Designing an antibody Fv against a DRBM domain-containing protein from Agaricomycetes

Target sequence: MSQPSGYKMELNNYLQIRFRSTASLSWVYERVGPDHALQWTAIAYINNIEYGRGTNSQKGAAAEIAAYQTLVALSTSTS

Starting Fv, with VH and VL each numbered sequentially: VH: EVQLVESGGGLVKPGGSLKLSCAASGFTFSSYWMSWVRQTPEKRLEWVAMIKQDGSEKYYPDSVKGRFTISRDNAKNTLYLQMSSLRSEDTAMYYCARNLDNFGFDYWGQGTLVTVSS VL: DIQMTQSPASQSASLGESVTITCLASQTVFFFLAWYQQKPGKSPQLLIYARDILEDGVPSRFSGSGSGTKFSFKISSLQAEDFVSYYCQQNFEGKATFGGGTKLEIK

Computed backbone of the complex, before any changes:
């Protein structure tokens, strides 16, 4: 059981409670740029559809940006 | 069956102290974050404390920060709320509640009444 | 802190009618919103969490909807036992705040 510590964790919690699994969520990480200016792009997919992406010098921060965009997309969906 | 039973409420003068207890049963207590939520005479609900499974993280709203301390004893399946510097606005029914992650509170006790009055 | 504005504070309705209760959040809470029922003399009971997921055992006449900052709670085909109080609650990042409540009264 987890409590708030970031958008990636909140996204996992939502998928777990809603679908009893996080299996629909997948992550792709791409390293870009030269070694001294390395950037990470994190991309979040739900059922193989891109829902969010983020870029940052830190891999974890890139994932947080992507997770935020994914939460926005999920929260603005209506049935 | 999940049960939460609060105790320790009572009448206390302003500036006084009181320690509430909550006995938990019917679930693995140490696996859940736990909270205290109070309901004022005006029927407003206010969250007042939350504690991590192992007791290492504790959170409070500004209205009680520095005056209330949440704690737990996982060996005794018991949650506590130490209240000090009590004010009349702290008069409320105090509920022990189990956190459902960050989705709300899925089980509540029946509450224990705290009255702060001269 | 995230403020929750719940309306109306009181609502009258007849058996079999439908009612809608609204909560507005002062900032986005995404879908981290719950609805509680409270019968007189009892503690609150969770009905809906994560905006629209019904807790086990909750009748399907209860539903939740909305997104971001505006949320609705609907009771269809009101039963006698539904004329009690209801509260919304956001729990985004763990610092729960509640709406002011709605007392539902029979006409």
């Amino acid at each position: 059981m987890s409590q708030p510590s970031g958008y990636k964790m909140e996204l996992n919690n939502y998928l777990q409670i809603r679908f009893r699994s996080t299996a629909s969520l997948s992550w792709v990480y791409e390293r870009v740029g030269p070694d001294h200016a390395l950037q990470w792009t994190a991309i979040a997919y739900i059922n193989n559809i891109e829902y969010g992406r983020g870029t940052n010098s830190q891999k974890g921060a890139a994932a947080e940006i992507a997770a935020y965009q994914t939460l926005v997309a999920l929260s603005t969906s209506t049935s | 069956e999940v049960q939460l039973v609060e105790s320790g409420g009572g009448l206390v003068k302003p500036g006084g102290s009181l320690k509430l207890s909550c006995a938990a049963s019917g679930f693995t207590f140490s696996s859940y974050w736990m909270s205290w939520v109070r309901q004022t005479p005006e029927k407003r609900l206010e969250w007042v404390a939350m504690i991590k499974q192992d007791g290492s993280e504790k959170y409070y709203p500004d209205s009680v920060k520095g005056r209330f301390t949440i704690s737990r004893d996982n060996a005794k399946n018991t949650l506590y709320l130490q209240m000090s510097s009590l004010r009349s606005e702290d008069t409320a029914m105090y509920y022990c509640a189990r956190n459902l992650d960050n989705f709300g509170f899925d089980y509540w006790g029946q509450g224990t009444l705290v009255t702060v009055s001269s | 802190d995230i403020q929750m504005t719940q309306s109306p504070a009181s609502q009258s309705a007849s058996l079999g009618e439908s009612v809608t209760i609204t909560c507005l959040a002062s900032q986005t809470v995404f879908f981290f919103l719950a609805w509680y029922q409270q019968k007189p003399g009892k503690s609150p009971q969770l009905l809906i969490y994560a905006r629209d997921i019904l807790e086990d055992g909750v009748p399907s006449r209860f539903s939740g909807s909305g997104s971001g900052t505006k949320f609705s709670f609907k009771i269809s085909s009101l039963q006698a036992e539904d004329f009690v109080s209801y509260y919304c609650q956001q729990n985004f990042e763990g610092k729960a705040t509640f709406g002011g409540g709605t007392k539902l009264e029979i006409k």

None of these binders has been made or tested; the structures and binding effects are all predictions.

1. Problem: With the starting Fv as the reference, is binding diminished by histidine in place of VH Asn99? Solution: Yes, predicted binding is diminished. Asn99, in CDR-H3, has no steady contact with the target, yet the histidine variant cannot be placed with confidence. No lost contact explains this, though a bulkier ring might disturb the loop's shape. Asn99 stays.

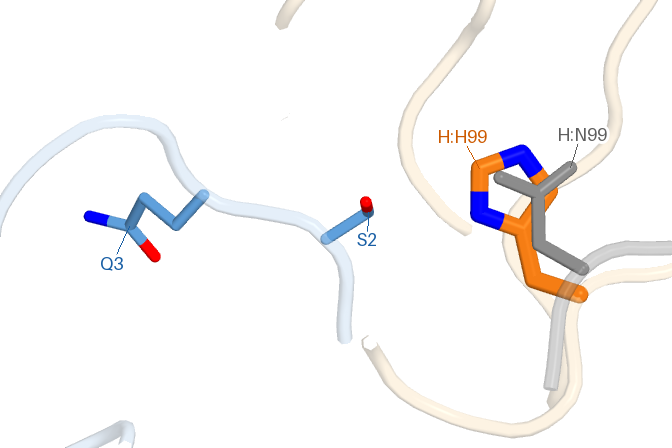
Histidine in place of VH Asn99 near target Ser2 and Gln3, with the old side chain gray, the new one orange and the target's residues blue. Only one of the repeated predictions is pictured each time, with dashes for its possible hydrogen bonds; the discussion ignores those that don't recur across predictions.

2. Problem: Is glutamate in place of VH Asp101, with asparagine in place of VL Asp52, expected to enhance or reduce affinity? Solution: It is expected to reduce it. Asp101 only grazes target Met1 and Gln3, but Asp52, in CDR-L2, forms a salt bridge with target Arg18. The variant has no reliable pose. Removing that negative charge is a plausible cause, although the two replacements are not separated. Both aspartates stay.

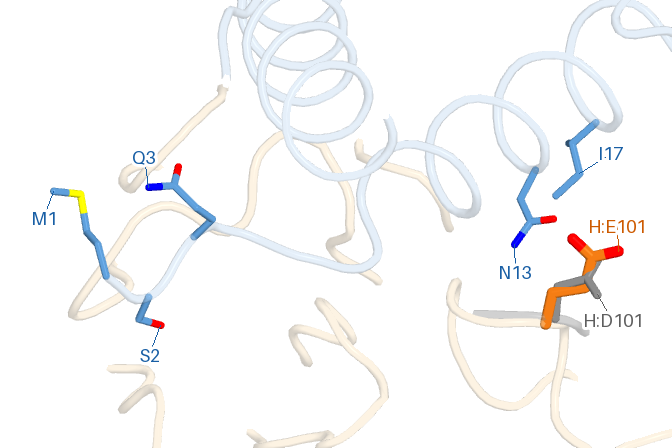
Glutamate in place of VH Asp101, with target Met1, Gln3, Asn13 and Ile17.

3. Problem: Would alanine in place of VH Ser31, proline in place of VH Phe103 and methionine in place of VL Phe92 hurt the binder's grip? Solution: Yes, they are predicted to weaken it. Ser31 merely brushes target Met1, whereas Phe103 lies against target Asn13, Tyr14 and Ile17, and Phe92 against target Tyr7 and Glu10. The variant's placement is uncertain, perhaps because it gives up both rings while proline constrains the CDR-H3 backbone. It is dropped.

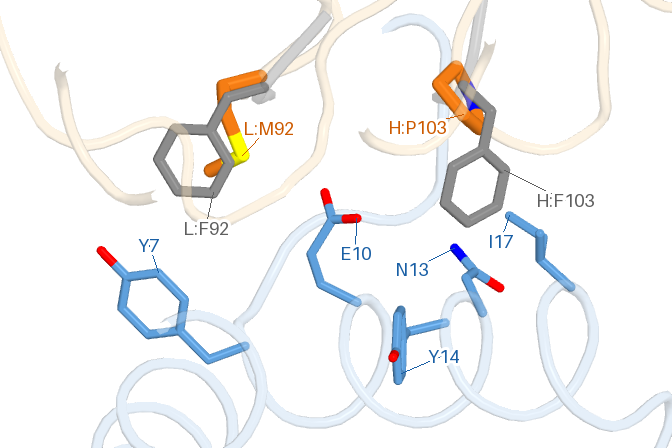
Proline in place of VH Phe103 and methionine in place of VL Phe92, with target Tyr7, Glu10, Asn13, Tyr14 and Ile17.

4. Problem: Is a variant with tryptophan in place of VH Tyr32, methionine in place of VH Phe103 and tyrosine in place of VL Gly94 worse at binding than the reference? Solution: No, their predicted binding is comparable. Met103 keeps contact with target Tyr14 and Ile17 but not Asn13, so a flexible hydrophobic side chain can apparently do much of the ring's job. Tyr94 newly reaches target Pro4, while VH position 32 still makes no steady contact. These and a few other new contacts bring no net gain, and the reference stands.

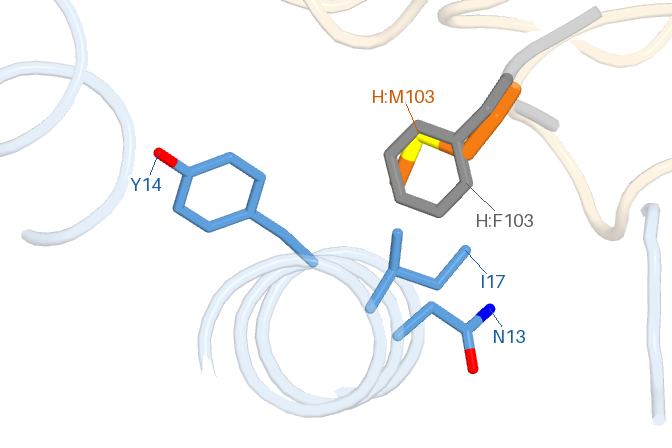
Methionine in place of VH Phe103, with target Asn13, Tyr14 and Ile17.

5. Problem: Is aspartate in place of VH Asn102, with histidine in place of VL Arg51, positive, negative or null for affinity? Solution: Positive, by prediction. Asn102 hydrogen-bonds to target Glu10; Asp102 instead touches and hydrogen-bonds to target Asn13, with its charge close to the like charge of Glu10. Arg51 bonds to the backbone of target Ser75, while His51 only skims target Tyr14. VL Phe32 gains contact with that tyrosine, but other VL contacts lapse. The contacts do not readily explain the improvement, and neither replacement can take sole credit. This variant becomes the reference.

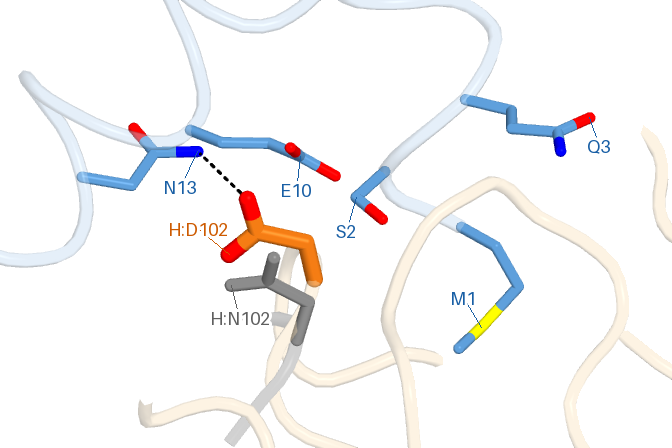
Aspartate in place of VH Asn102, with target Gln3, Glu10 and Asn13.

6. Problem: Good or bad for binding: glutamate in place of VL Phe31? Solution: Very bad, the prediction says. Phe31, in CDR-L1, rests against target Tyr14, Leu74 and Ser75, a largely nonpolar helical surface. With glutamate, no dependable pose emerges. The likely reason is that a carboxylate is costly to take out of water and cannot replace the ring's broad hydrophobic contact. Phe31 stays.

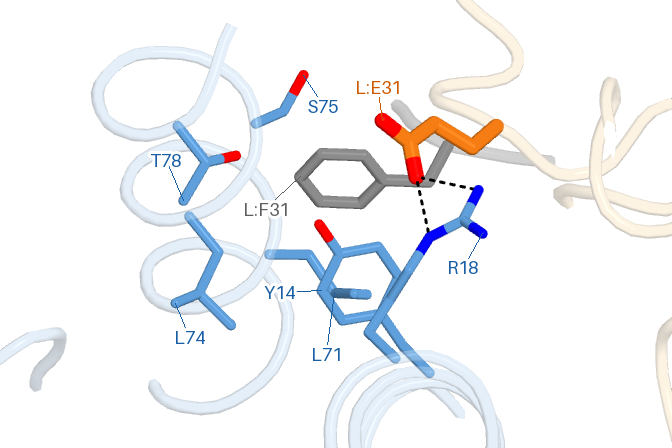
Glutamate in place of VL Phe31, with target Tyr14, Leu71, Leu74 and Ser75.

7. Problem: Is binding diminished by valine in place of VH Tyr59 and tyrosine in place of VL Phe32? Solution: Yes, predicted binding falls sharply. Tyr59, in CDR-H2, lies against target Pro4, and Phe32 meets target Glu10, Tyr14 and Leu71. The variant cannot be positioned reliably. Valine may be too short to reach the proline, or the added hydroxyl may crowd the interface; the pair leaves this open. Neither is kept.

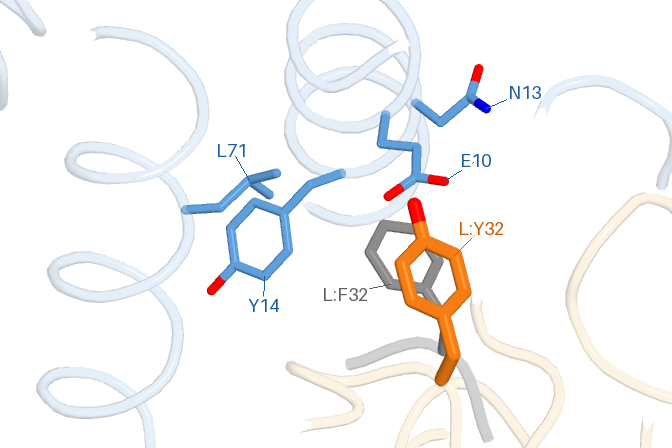
Tyrosine in place of VL Phe32, with target Glu10, Tyr14 and Leu71.

8. Problem: Are leucine in place of VH Asp102, tyrosine in place of VL Asn91 and serine in place of VL Gly94 expected to enhance or reduce affinity? Solution: They are expected to reduce it greatly. Leucine cannot make Asp102's hydrogen bond to target Asn13, and tyrosine adds bulk where Asn91 just grazes target Glu10. Gly94 has no steady contact to lose. Either of the first two could be responsible, but the pose is too uncertain to tell. The reference stands.

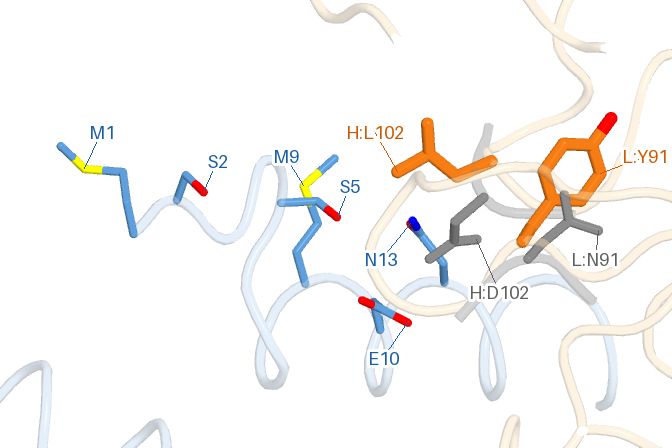
Leucine in place of VH Asp102 and tyrosine in place of VL Asn91, with target Ser5, Glu10 and Asn13.

9. Problem: Would methionine in place of VH Asn99, valine in place of VL Phe30 and leucine in place of VL Phe31 hurt the binder's grip? Solution: Yes, the modelled grip weakens. Phe30 spans target Tyr68, Leu71 and Val72; Val30 keeps Leu71 and picks up Ser75 but loses the others. Leu31 holds target Tyr14 and Ser75 but loses Leu74. Met99, like the asparagine, makes no steady contact. The smaller side chains seem to cover this hydrophobic patch less well, and the variant is dropped.

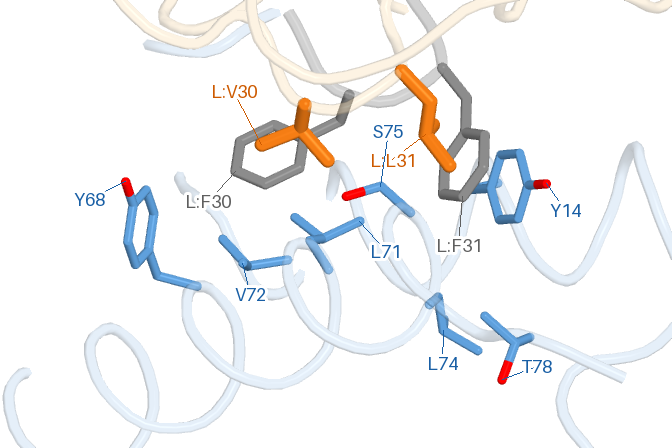
Valine in place of VL Phe30 and leucine in place of VL Phe31, with target Tyr14, Tyr68, Leu71, Val72, Leu74 and Ser75.

10. Problem: Is a variant with leucine in place of VH Asp102, serine in place of VL Phe30 and isoleucine in place of VL His51 worse at binding than the reference? Solution: Yes, it is predicted to be far worse. Leucine again removes the group that bonds to target Asn13, and small, polar serine is a poor match for target Tyr68, Leu71 and Val72. His51 has only a glancing contact with target Tyr14. No trustworthy pose results, and the blame cannot be divided. The reference stands.

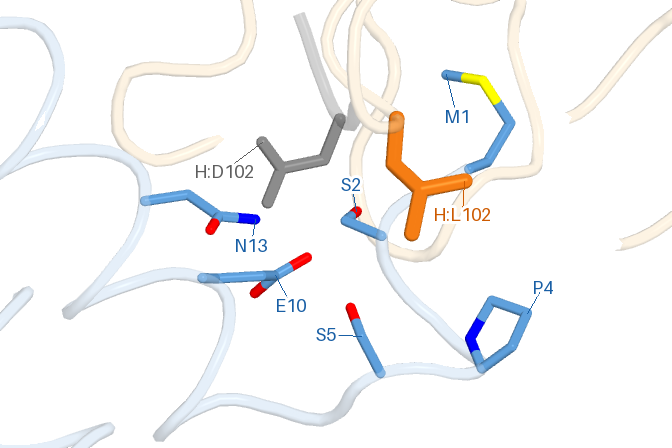
Leucine in place of VH Asp102, laid onto the earlier design's pose, with target Ser5, Glu10 and Asn13.

11. Problem: Is threonine in place of VH Trp33 positive, negative or null for affinity? Solution: Most likely positive. In the reference, this CDR-H1 tryptophan only brushes target Met1, and threonine makes no steady contact at all. The gains come elsewhere: VH Lys52 hydrogen-bonds to the backbone of target Pro4, VH Tyr59 meets target Gln3, and VL Glu93 forms a backbone-to-backbone hydrogen bond with target Ser5. Removing the bulky ring may let the target's N-terminal loop settle against the Fv. This variant becomes the reference.

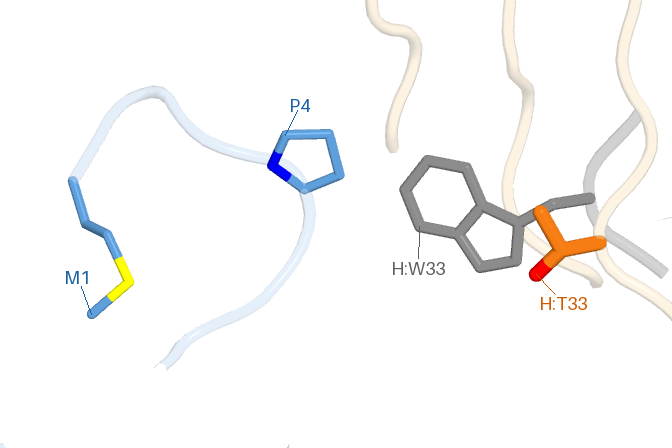
Threonine in place of VH Trp33, with target Met1 and Pro4.

12. Problem: Good or bad for binding: serine in place of VL Asp52 and leucine in place of VL Ile53? Solution: Very bad for predicted binding. Asp52 pairs with the positive charge of target Arg18, while Ile53 rests against target Ile17 and Arg18. The variant finds no convincing pose. As in variant 2, losing the salt bridge is the natural suspect, but again a second replacement comes with it. Both residues stay.

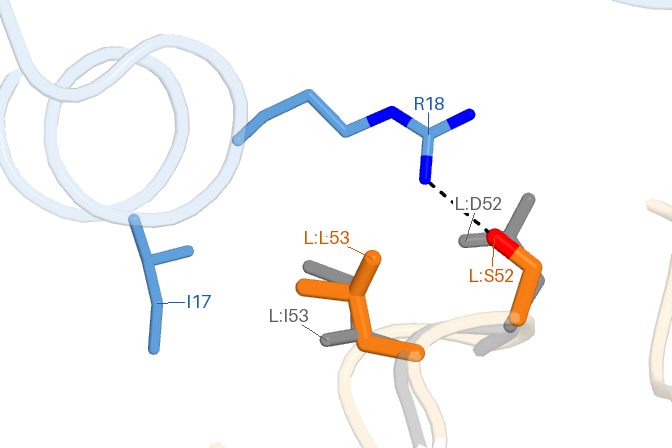
Serine in place of VL Asp52 and leucine in place of VL Ile53, with target Ile17 and Arg18.

13. Problem: Is binding diminished by alanine in place of VL Glu55, glutamine in place of VL Asn91 and leucine in place of VL Glu93? Solution: No, predicted binding is greatly enhanced. Position 55 makes no steady contact either way, and position 91 still only grazes target Glu10. In CDR-L3, Leu93 gives up glutamate's hydrogen bond to target Tyr7 but keeps touching Gln3 and Tyr7, adds Gly6, and preserves the backbone hydrogen bonds to Ser5 and Glu10. VH Asp102 loses its bond to target Asn13, and VL Phe32 leaves target Tyr14 and Leu71. A nonpolar side chain may suit this spot better than an acid near Glu10, though the three replacements share the credit. All enter the new reference.

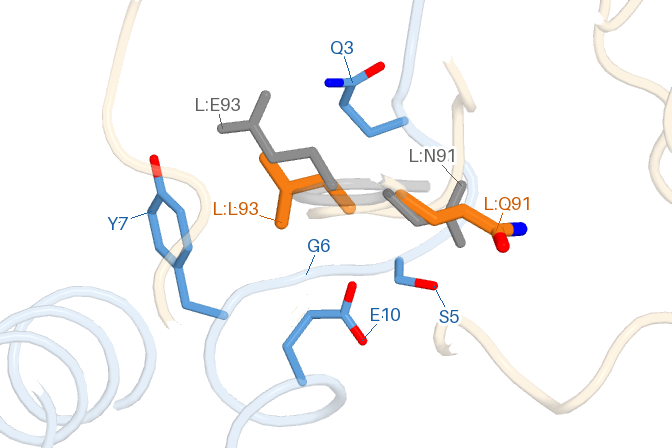
Glutamine in place of VL Asn91 and leucine in place of VL Glu93, with target Gln3, Ser5, Gly6, Tyr7 and Glu10.

14. Problem: Is histidine in place of VL Phe32 expected to enhance or reduce affinity? Solution: It is expected to reduce it substantially. Histidine keeps phenylalanine's contact with target Glu10 and adds a hydrogen bond to it. Other contacts appear too, but VH Met50 and Lys52 both lose target Pro4. The more polar ring may shift the fit at the expense of the target's N-terminal loop, so an extra hydrogen bond need not be a net gain. Phe32 stays.

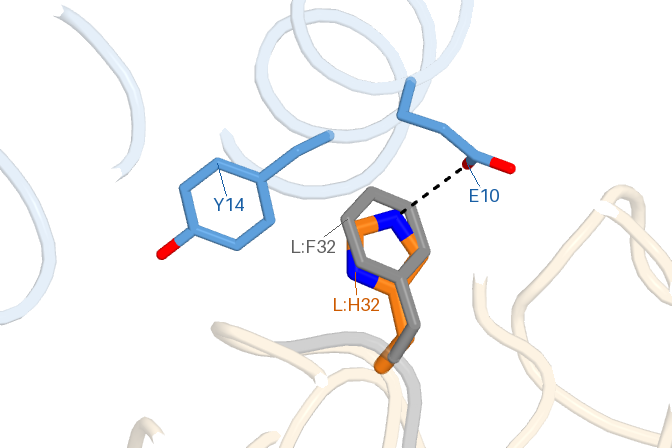
Histidine in place of VL Phe32, with target Glu10 and Tyr14.

15. Problem: Would tyrosine in place of VL Phe30 and leucine in place of VL Ala50 hurt the binder's grip? Solution: Yes, severely, according to the prediction. Tyrosine brings a hydroxyl to the ring that covers target Tyr68, Leu71 and Val72, and leucine adds bulk where Ala50 just skims target Ile17 and Arg18. Crowding at either site could be the cause, but there is no reliable pose to inspect. Neither is kept.

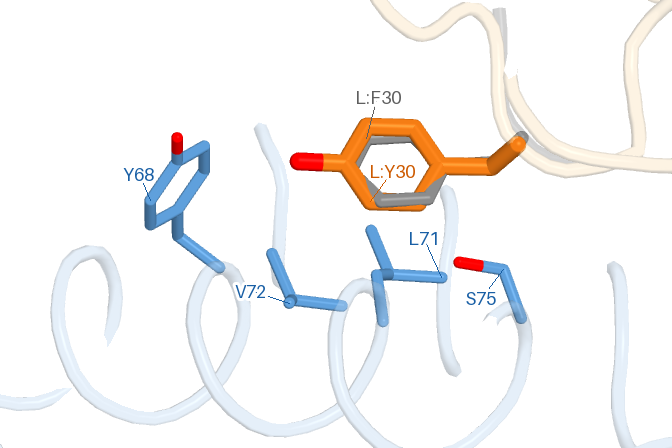
Tyrosine in place of VL Phe30, with target Tyr68, Leu71, Val72 and Ser75.

16. Problem: Is a variant with asparagine in place of VH Asp102 and leucine in place of VL Phe31 worse at binding than the reference? Solution: Yes, its predicted binding is much worse. Asp102 now hydrogen-bonds to target Ser5; asparagine bonds to target Glu10 instead, relieving the like-charge pairing. Leu31 keeps the ring's partners, target Tyr14, Leu74 and Ser75. These local changes look mild, but VH Met50 and Lys52 again lose target Pro4, suggesting a looser hold on the N-terminal loop. Neither replacement can be singled out, and both are dropped.

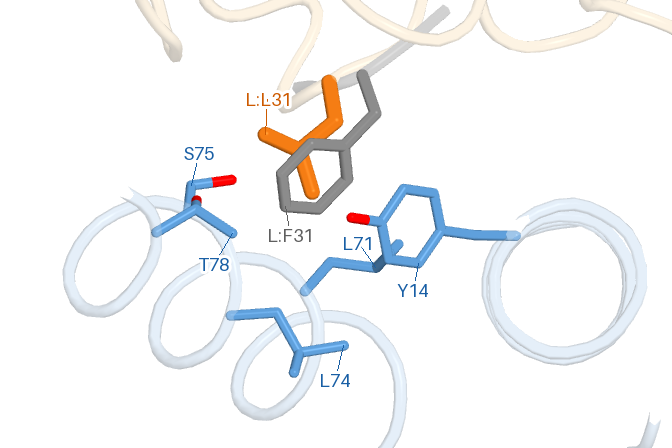
Leucine in place of VL Phe31, with target Tyr14, Leu71, Leu74 and Ser75.

17. Problem: Is alanine in place of VL Leu93 positive, negative or null for affinity? Solution: Most likely strongly negative. Alanine retains the backbone hydrogen bond to target Glu10 but loses the one to Ser5, along with leucine's contacts with Gln3, Gly6 and Tyr7. VH Lys52 also releases target Pro4, and VH Asp102 releases Ser5. A methyl group appears too small to support the loop that these residues hold together. Leu93 stays.

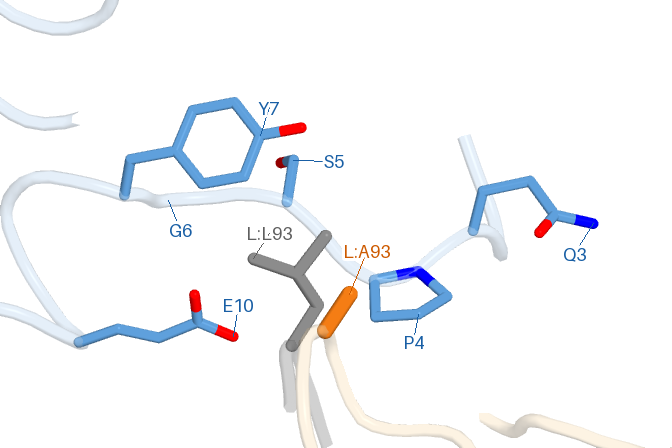
Alanine in place of VL Leu93, with target Gln3, Pro4, Ser5, Gly6, Tyr7 and Glu10.

The best design is variant 13, with a confidently modelled interface and far better predicted binding than the starting Fv. It carries forward VH Thr33 and Asp102 and VL His51, Ala55, Gln91 and Leu93.

Final Fv: VH: EVQLVESGGGLVKPGGSLKLSCAASGFTFSSYTMSWVRQTPEKRLEWVAMIKQDGSEKYYPDSVKGRFTISRDNAKNTLYLQMSSLRSEDTAMYYCARNLDDFGFDYWGQGTLVTVSS VL: DIQMTQSPASQSASLGESVTITCLASQTVFFFLAWYQQKPGKSPQLLIYAHDILADGVPSRFSGSGSGTKFSFKISSLQAEDFVSYYCQQQFLGKATFGGGTKLEIK

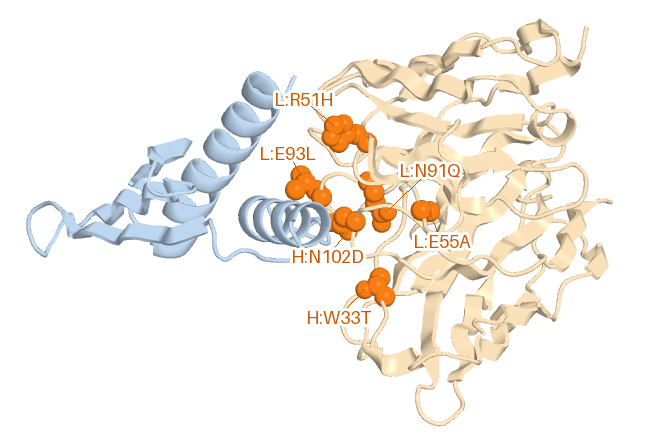
The whole final complex, with the target pale blue, the binder pale orange and the side chains that differ from the start as orange spheres.

Against this target, the predictions favor hydrophobic cover for the helices. VL Phe30 and Phe31 span target Tyr14, Tyr68, Leu71, Val72, Leu74 and Ser75, while VL Phe32 and Phe92 meet target Glu10. VH Phe103 covers target Asn13, Tyr14 and Ile17, where methionine also seems tolerable. Target Arg18 appears to want an acidic partner at VL Asp52, joined in the final model by a hydrogen bond from VL His51.

The predictions also favor a firm hold on the target's N-terminal loop: a small residue at VH 33, a sizeable nonpolar one at VL 93, and VH Met50, Lys52 and Tyr59 around target Pro4. Aspartate at VH 102 bonds to target Ser5 and is part of the best design despite nearby Glu10, though it is never tested alone. The changes to avoid, by these predictions, are shrinking the CDR-L1 rings or making them more polar, neutralizing VL Asp52, trimming VL Leu93 to alanine, and gaining a local hydrogen bond at the cost of the hold on target Pro4.